Designing a minibinder against a Streptomyces septum formation-related protein

The target is a Streptomyces protein containing a septum formation-related domain, and the sequence used may be just one domain of it.

Target sequence: MPYTFFTAGSCFDHPQLNKSVTKPEARPCEGAHDGEAIGTLLLPDGLTGDSQISKAMRDGCKDPQAAAETRQVGGGPYYGYPIGPSMTFYQQGWRDYTCTLTASNHPGGTRLTGHLK

Starting binder, 75 residues in three helices: HYYNLSEEEELFVEQLAALFREGFAELDEDERAKIFERGYEIIMRYAAEKGLSEAEAARIRRRFDELMRDFEANQ

This is the structural model for those sequences.
């Protein structure tokens, strides 16, 4: 994969949320981490821009995110952070993306420990 | 405007913007400013590691801004 791709259950830190990394980095789930991958999907053909890719990822991740959030009794809030190709990689034929949940949407926020339920 | 980035620089900034815009649209204006600042810190670290001039780094930052603002308003 020429871009970040995690499979379900992978725990990670995100550079938008954590100043110690400049790209998404896998972490042991037992320690503190920013988020966890909850599933993987394929983008549809025919997208023509980064905005369409972003919308397609958000739309595709809605149901997995809602299901995962429902399982987190007493936890939250959680935030969706899909990870997938830029338009350049999409044009090369890459379609895989990752649905994730994070514990915060800003730097210095709440972090996770352990796997999501 | 033109950005005249190398292929490596374009791929770097495209990947960074792709990661950052997914949390961008749901933030208020103050939080969005922090996301841009974080992105710029990463770009400046990249520029330092590659030995880029301030002018070259500024072109990468402008490309990042364009890619982040390509996303439509979604309130």
């Amino acid at each position: 994969m020429p871009y970040t791709f995690f499979t379900a259950g992978s725990c990670f830190d995100h550079p938008q949320l954590n100043k110690s990394v400049t790209k998404p980095e896998a972490r042991p789930c037992e320690g503190a981490h920013d988020g966890e991958a909850i599933g993987t999907l394929l983008l549809p053909d025919g997208l023509t821009g980064d905005s369409q890719i972003s919308k397609a990822m958000r739309d595709g991740c809605k149901d997995p995110q809602a299901a995962a959030e429902t399982r987190q009794v007493g936890g939250g809030p959680y935030y969706g952070y899909p990870i997938g190709p830029s338009m350049t990689f999409y044009q090369q034929g890459w379609r895989d993306y990752t649905c994730t949940l994070t514990a915060s949407n800003h730097p210095g926020g709440t972090r996770l420990t352990g796997h999501l339920k | 405007h033109y950005y005249n980035l190398s292929e490596e620089e374009e791929l770097f900034v495209e990947q960074l913007a792709a990661l950052f815009r997914e949390g961008f649209a749901e933030l208020d204006e103050d939080e969005r400013a922090k996301i841009f600042e974080r992105g710029y810190e990463i770009i400046m670290r990249y520029a330092a590691e590659k030995g880029l001039s301030e002018a070259e780094a500024a072109r990468i930052r402008r490309r990042f801004d364009e890619l982040m603002r390509d996303f439509e308003a979604n309130q």

The site is mostly loops, including target P15 to P24 and Y79 to S86, flanked by helical stretches bearing D50, S54, R58, T88 and F89. The binder's first helix makes most of the starting contacts.

All structures and outcomes here come from computation, not from experiment. Each trial mutates the parent, meaning the best design so far, and is compared with it.

1. In the binder, L27 rests on target N105, I42 rests on target T22, and the backbone of D70 hydrogen-bonds to target S51. Do L27A, I42M and D70Q together strengthen or weaken the complex? They are predicted to weaken it greatly. No reliable binding arrangement emerges, and the blame cannot be divided among them.

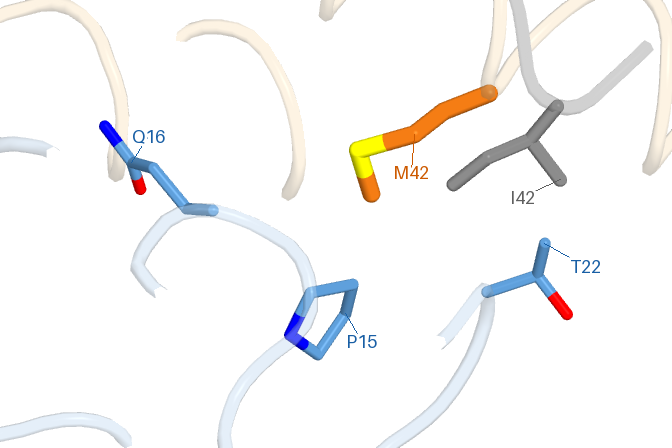
I42M near target P15, Q16 and T22, with the old side chain gray, the new one orange and target residues blue. In every panel, a dashed line is a polar contact in that particular model; the text follows the consensus of the predictions, so the two can differ.

2. Binder E22 forms a salt bridge with target R58, hydrogen-bonds to S54 and lies against M57 and P82. If we introduce E22N, does predicted binding go down? Yes, it drops sharply, leaving no dependable pose. Asparagine is one carbon shorter and probably cannot reach the same partners.

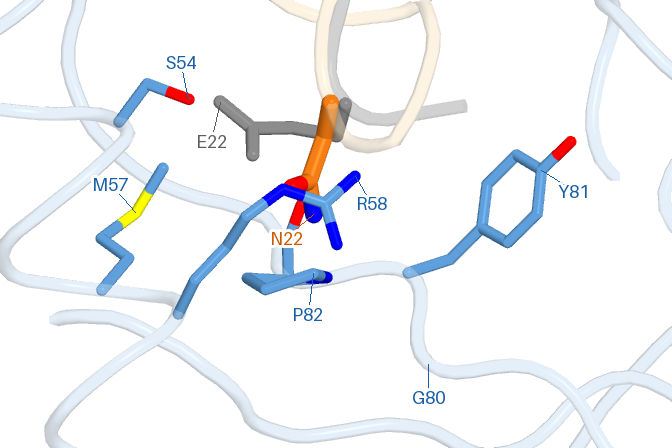
E22N overlaid on the parent's pose, near target S54, M57, R58 and P82.

3. Binder L19 sits against target P24 and I83, binder F20 against target P15 and Q16, and binder F71 against target S54. What do L19N, F20M and F71L do to target engagement? Probably much weaker engagement, with no credible complex. Putting polar asparagine on a nonpolar patch is one plausible cause, but it is not tested alone.

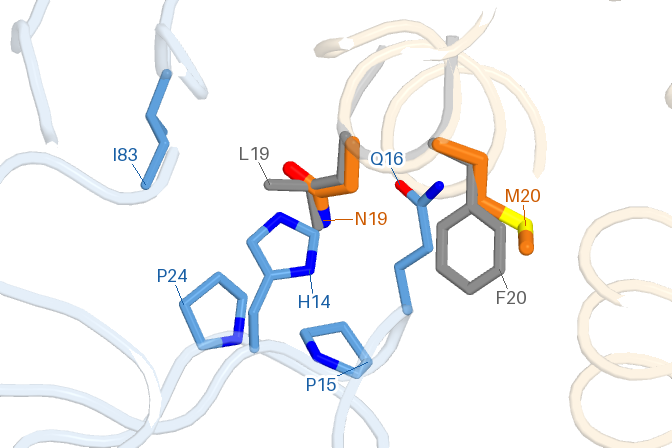
L19N and F20M overlaid on the parent's pose, near target P15, Q16, P24 and I83.

4. Binder E14 hydrogen-bonds to target T88, while binder Q15 and A18 touch target F89 and S86, respectively. Would E14K, Q15L and A18P hurt how the binder sticks? Yes, they are predicted to hurt badly, and its placement becomes uncertain. Proline tends to break helices, though the charge reversal or the lost amide could also matter.

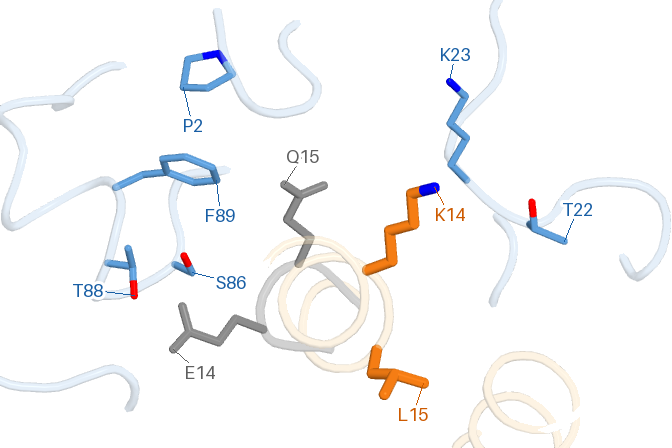
Q15L and E14K overlaid on the parent's pose, near target S86, T88 and F89.

5. Binder L11 covers target T88 and F89, binder E22 pairs with target R58, and binder D70 bonds to target S51. Does the L11Y, E22T, D70T variant lose affinity? Yes, much predicted affinity is lost. Y11 keeps only target F89, T22 of the binder keeps only target P82, now with a backbone hydrogen bond, and T70 merely grazes target S51. These combined losses may explain the fall.

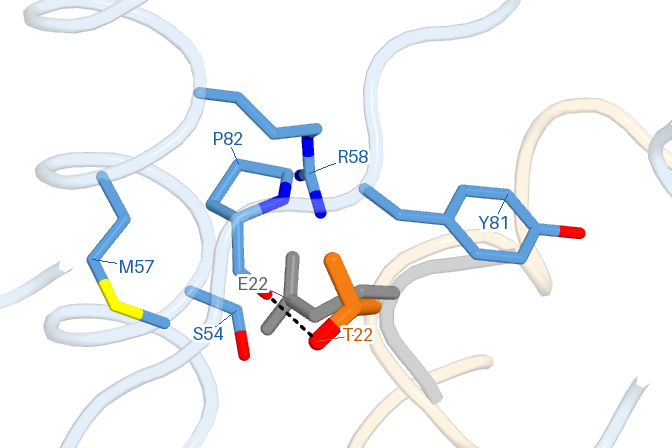
E22T near target S54, M57, R58 and P82.

6. Binder L19 meets target P24 and I83, binder E22 meets target S54 and R58, and binder L27 meets target N105. Are L19Y, E22Q and L27H favourable or unfavourable for binding? Strongly unfavourable as a set, by prediction. No convincing pose is found. Tyrosine may be too bulky at 19, but no single mutation can be blamed.

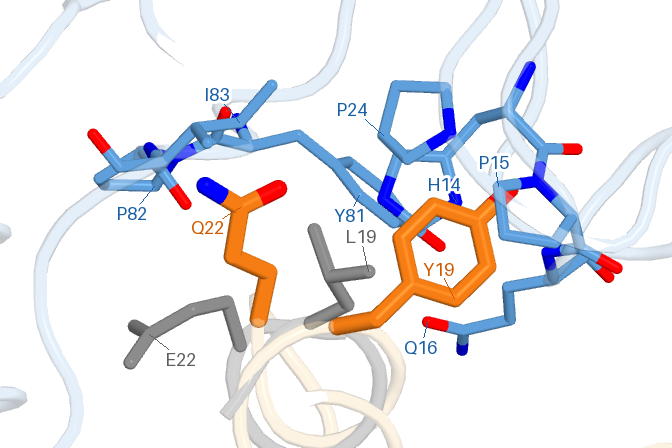
L19Y and E22Q overlaid on the parent's pose, near target P24, P82 and I83.

7. Binder R21 lies against target D50 and forms a salt bridge with it. Does R21H strengthen or weaken the complex? It weakens the modelled complex. H21 makes no lasting contact, binder E14 comes close to the like-charged target D50, and binder D70 loses its bond to target S51. Histidine probably lacks the reach and flexibility to lie against D50.

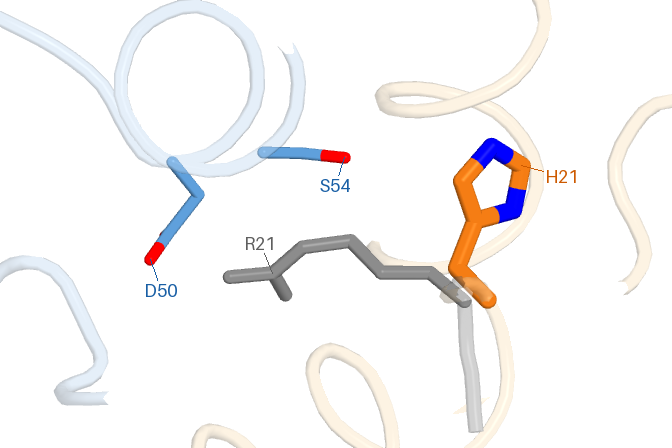
R21H near target D50 and S54.

8. Binder E26 has no consistent contact with the target. If we introduce E26Q, does predicted binding go down? No, it goes up. Q26 touches target Y79 and N105 and hydrogen-bonds to the G80 backbone, although binder D70 lets go of target S51. Unlike glutamate, the amide can donate a hydrogen bond, which likely suits this loop. This variant becomes the parent.

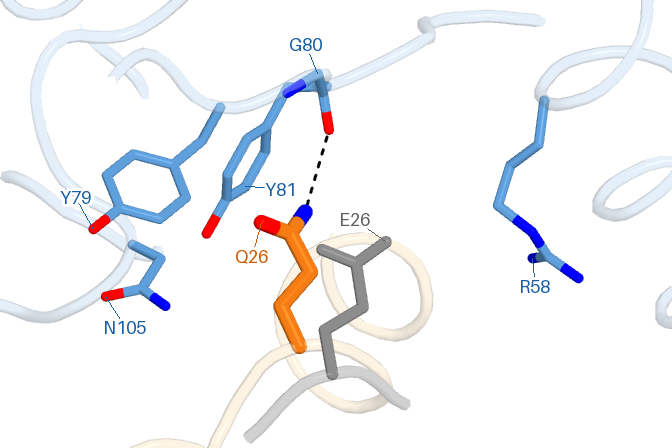
E26Q near target Y79, G80 and N105.

9. Binder F12 makes no stable contact, binder E22 pairs with target R58, and binder N74 only brushes target S51. What do F12Y, E22Q and N74E do to engagement? Probably stronger engagement. Y12 hydrogen-bonds to the backbone of target T22, and E74 to target S51. Q22 trades the salt bridge for bonds to the target backbone at G84 and P85, and binder Q15 also bonds to G84. These bonds seem to outweigh a few lost contacts, though the credit cannot be split. All three mutations carry forward.

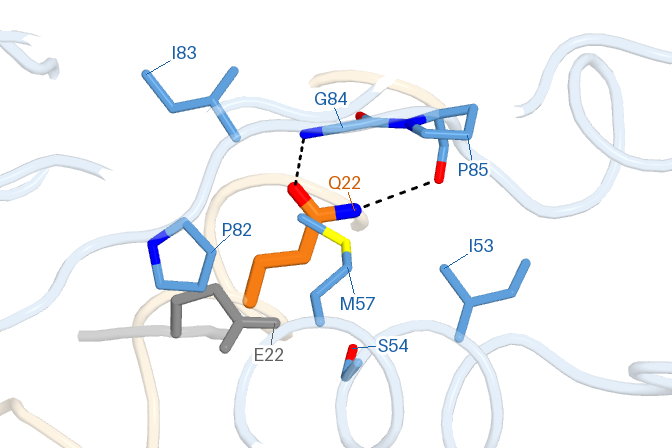
E22Q near target M57, G84 and P85.

10. Binder L11 rests on target F89, binder R21 pairs with target D50, and binder G23 skims target Q16 and Y81. Would L11A, R21M and G23A hurt how the binder sticks? Yes, they are predicted to hurt severely. No trustworthy complex forms, and this trial alone cannot identify the cause.

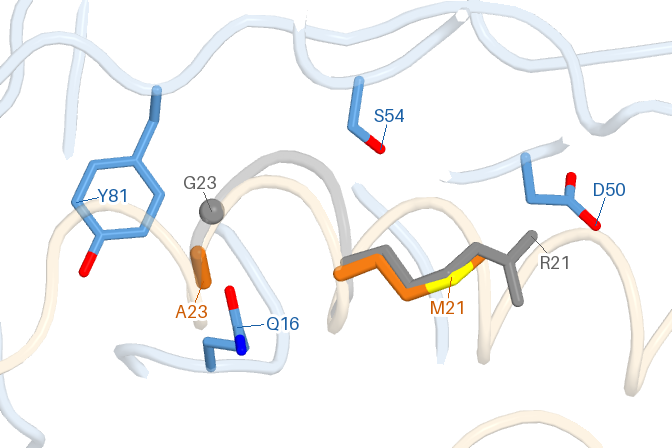
R21M and G23A overlaid on the parent's pose, near target Q16, D50 and Y81.

11. Binder A18 sits against target S86. Does the A18Y variant lose affinity? Yes, predicted affinity falls. Y18 reaches target D50, M57, P85 and S86 and bonds to the P85 backbone, but binder Q15 loses target Y3 and its bond to the S86 backbone. The ring may gain its contacts by disturbing a neighbour's.

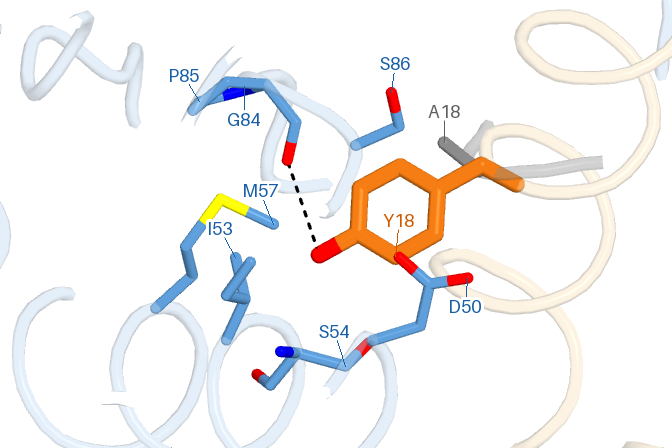
A18Y near target D50, M57, P85 and S86.

12. Binder L11 leans on target F89. Is L11A alone favourable or unfavourable for binding? Highly unfavourable in the prediction, with no settled pose. Alanine is probably too small to cover the aromatic ring, and this mutation could by itself account for trial 10.

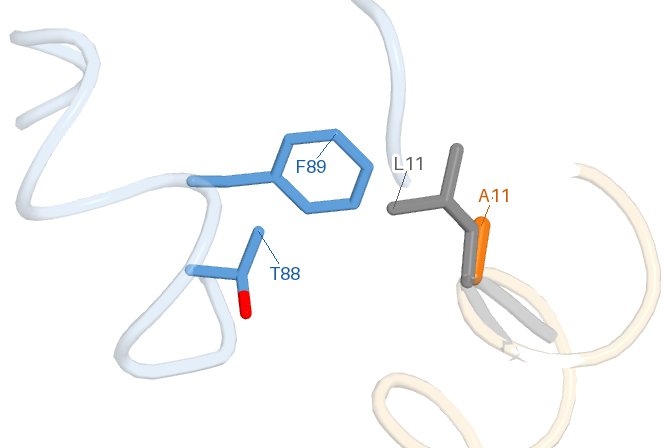
L11A overlaid on the parent's pose, near target T88 and F89.

13. Binder R21 pairs with target D50, binder G23 skims target Q16 and Y81, and binder E54 has no regular target contact. Do R21M, G23A and E54A strengthen or weaken the complex? They are predicted to strengthen it. M21 still lies against target D50, so the salt bridge appears dispensable. A23 nestles against target Q16 and Y81 and may also steady the helix, while A54 stays off the interface. None is tested alone, and all three join the parent.

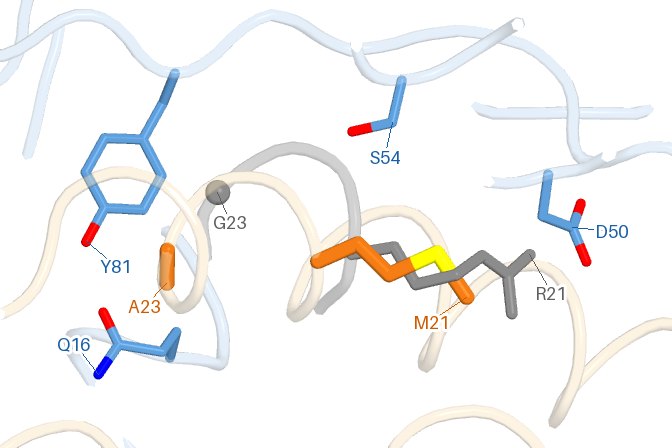
R21M and G23A near target Q16, D50 and Y81.

14. In this parent, binder Q15 hydrogen-bonds to target G84 and S86, binder Q22 now bonds to target S54 and R58, and binder I42 touches target P15, K19 and T22. If we introduce Q15R, Q22E and I42M, does predicted binding go down? Yes, steeply, and no reliable pose remains. Earlier parents accommodate E22, so suspicion leans toward the other two, especially arginine in the close-fitting place of Q15.

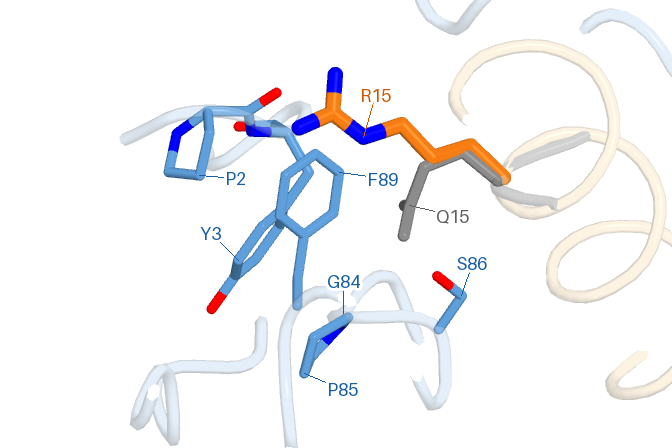
Q15R overlaid on the parent's pose, near target Y3, G84, S86 and F89.

15. Binder A23 fits against target Q16 and Y81. What does A23M do to engagement? Probably weaker engagement. M23 keeps both contacts and adds target L17, while binder L19 gains target H14 and binder L16 loses target P15. The larger side chain may nudge the helix, but the contacts do not clearly explain the decline.

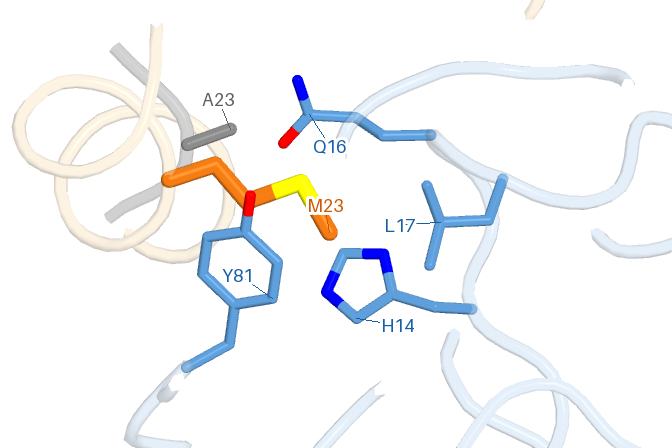
A23M near target Q16, L17 and Y81.

16. Binder E49, in the second helix, scarcely reaches target T22. Would E49Y hurt how the binder sticks? Yes, it is predicted to hurt a great deal. The binder adopts a different pose, with Y49 lying against target Q91 and hydrogen-bonding to it. That contact apparently cannot make up for leaving the earlier arrangement.

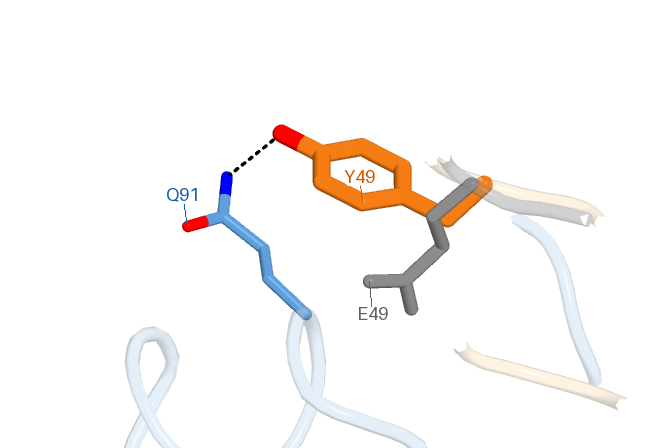
E49Y near target Q91, with the old binder overlaid on the new pose.

17. Binder L11 contacts target T88 and F89. Does the L11K variant lose affinity? Yes, the predicted loss is large, and the binder finds no clear placement. Lysine brings a charge to a spot that seems to need leucine's branched, nonpolar shape.

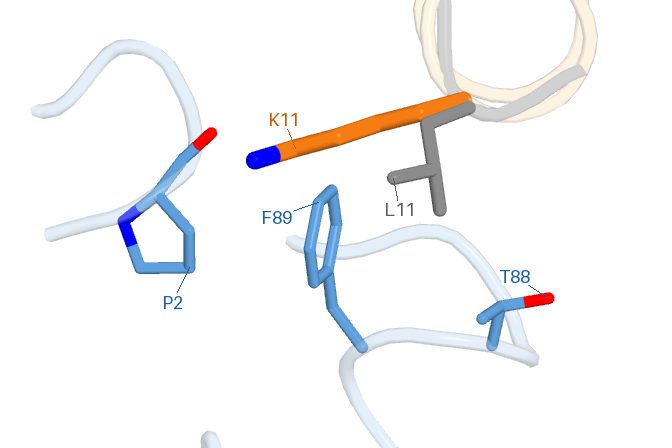
L11K overlaid on the parent's pose, near target T88 and F89.

18. Binder Q22 bonds to target S54 and R58, binder A25 touches target R58, and binder F71 touches target S51. Are Q22A, A25S and F71H favourable or unfavourable for binding? Very unfavourable as computed, with no credible pose. Losing the hydrogen bonds of Q22 is a likely contributor, although the other mutations may share the blame.

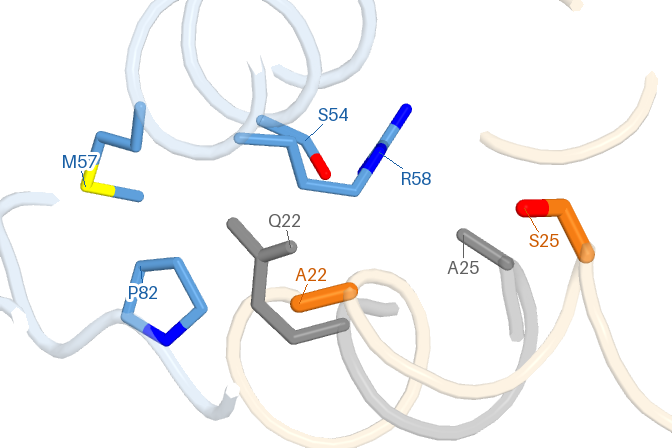
Q22A and A25S overlaid on the parent's pose, near target S54, R58 and P82.

The best design comes from trial 13 and carries F12Y, R21M, E22Q, G23A, E26Q, E54A and N74E. It is predicted to bind far better than the start, with a confidently modelled interface.

Final binder: HYYNLSEEEELYVEQLAALFMQAFAQLDEDERAKIFERGYEIIMRYAAEKGLSAAEAARIRRRFDELMRDFEAEQ

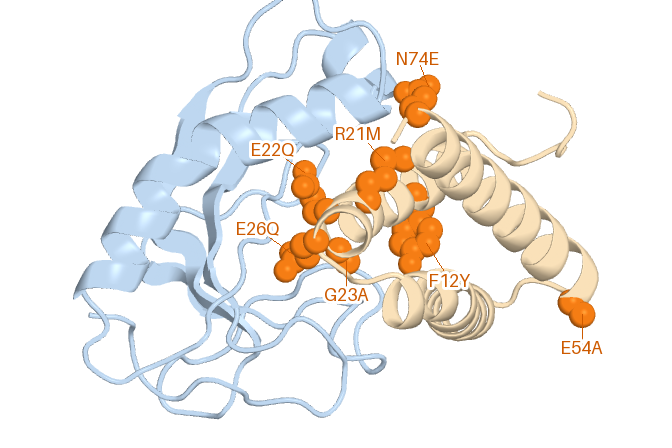
The final complex, with the target pale blue, the binder pale orange and side chains that differ from the start as orange spheres.

The predictions favor a binder whose first helix carries the interface. They favor leucine at 11 over target T88 and F89, and glutamine at 26 beside the target G80 backbone. Position 22 suits a long polar side chain, glutamine or glutamate, and position 21 a long flexible one, methionine or arginine, against target D50. Alanine suits the close quarters at 18 and 23.

With less direct evidence, the predictions favor keeping binder Q15 bonded to target G84 and S86, and nonpolar L19, F20 and I42 against the target's loops. Binder Y12 and E74 add hydrogen bonds to target T22 and S51, though their benefit is seen only as part of a group.

The changes to avoid are a small or charged residue at 11, histidine at 21, a short side chain at 22, bulk at 18 or 23, and tyrosine at 49. On this target, extra contacts do not by themselves improve predicted binding.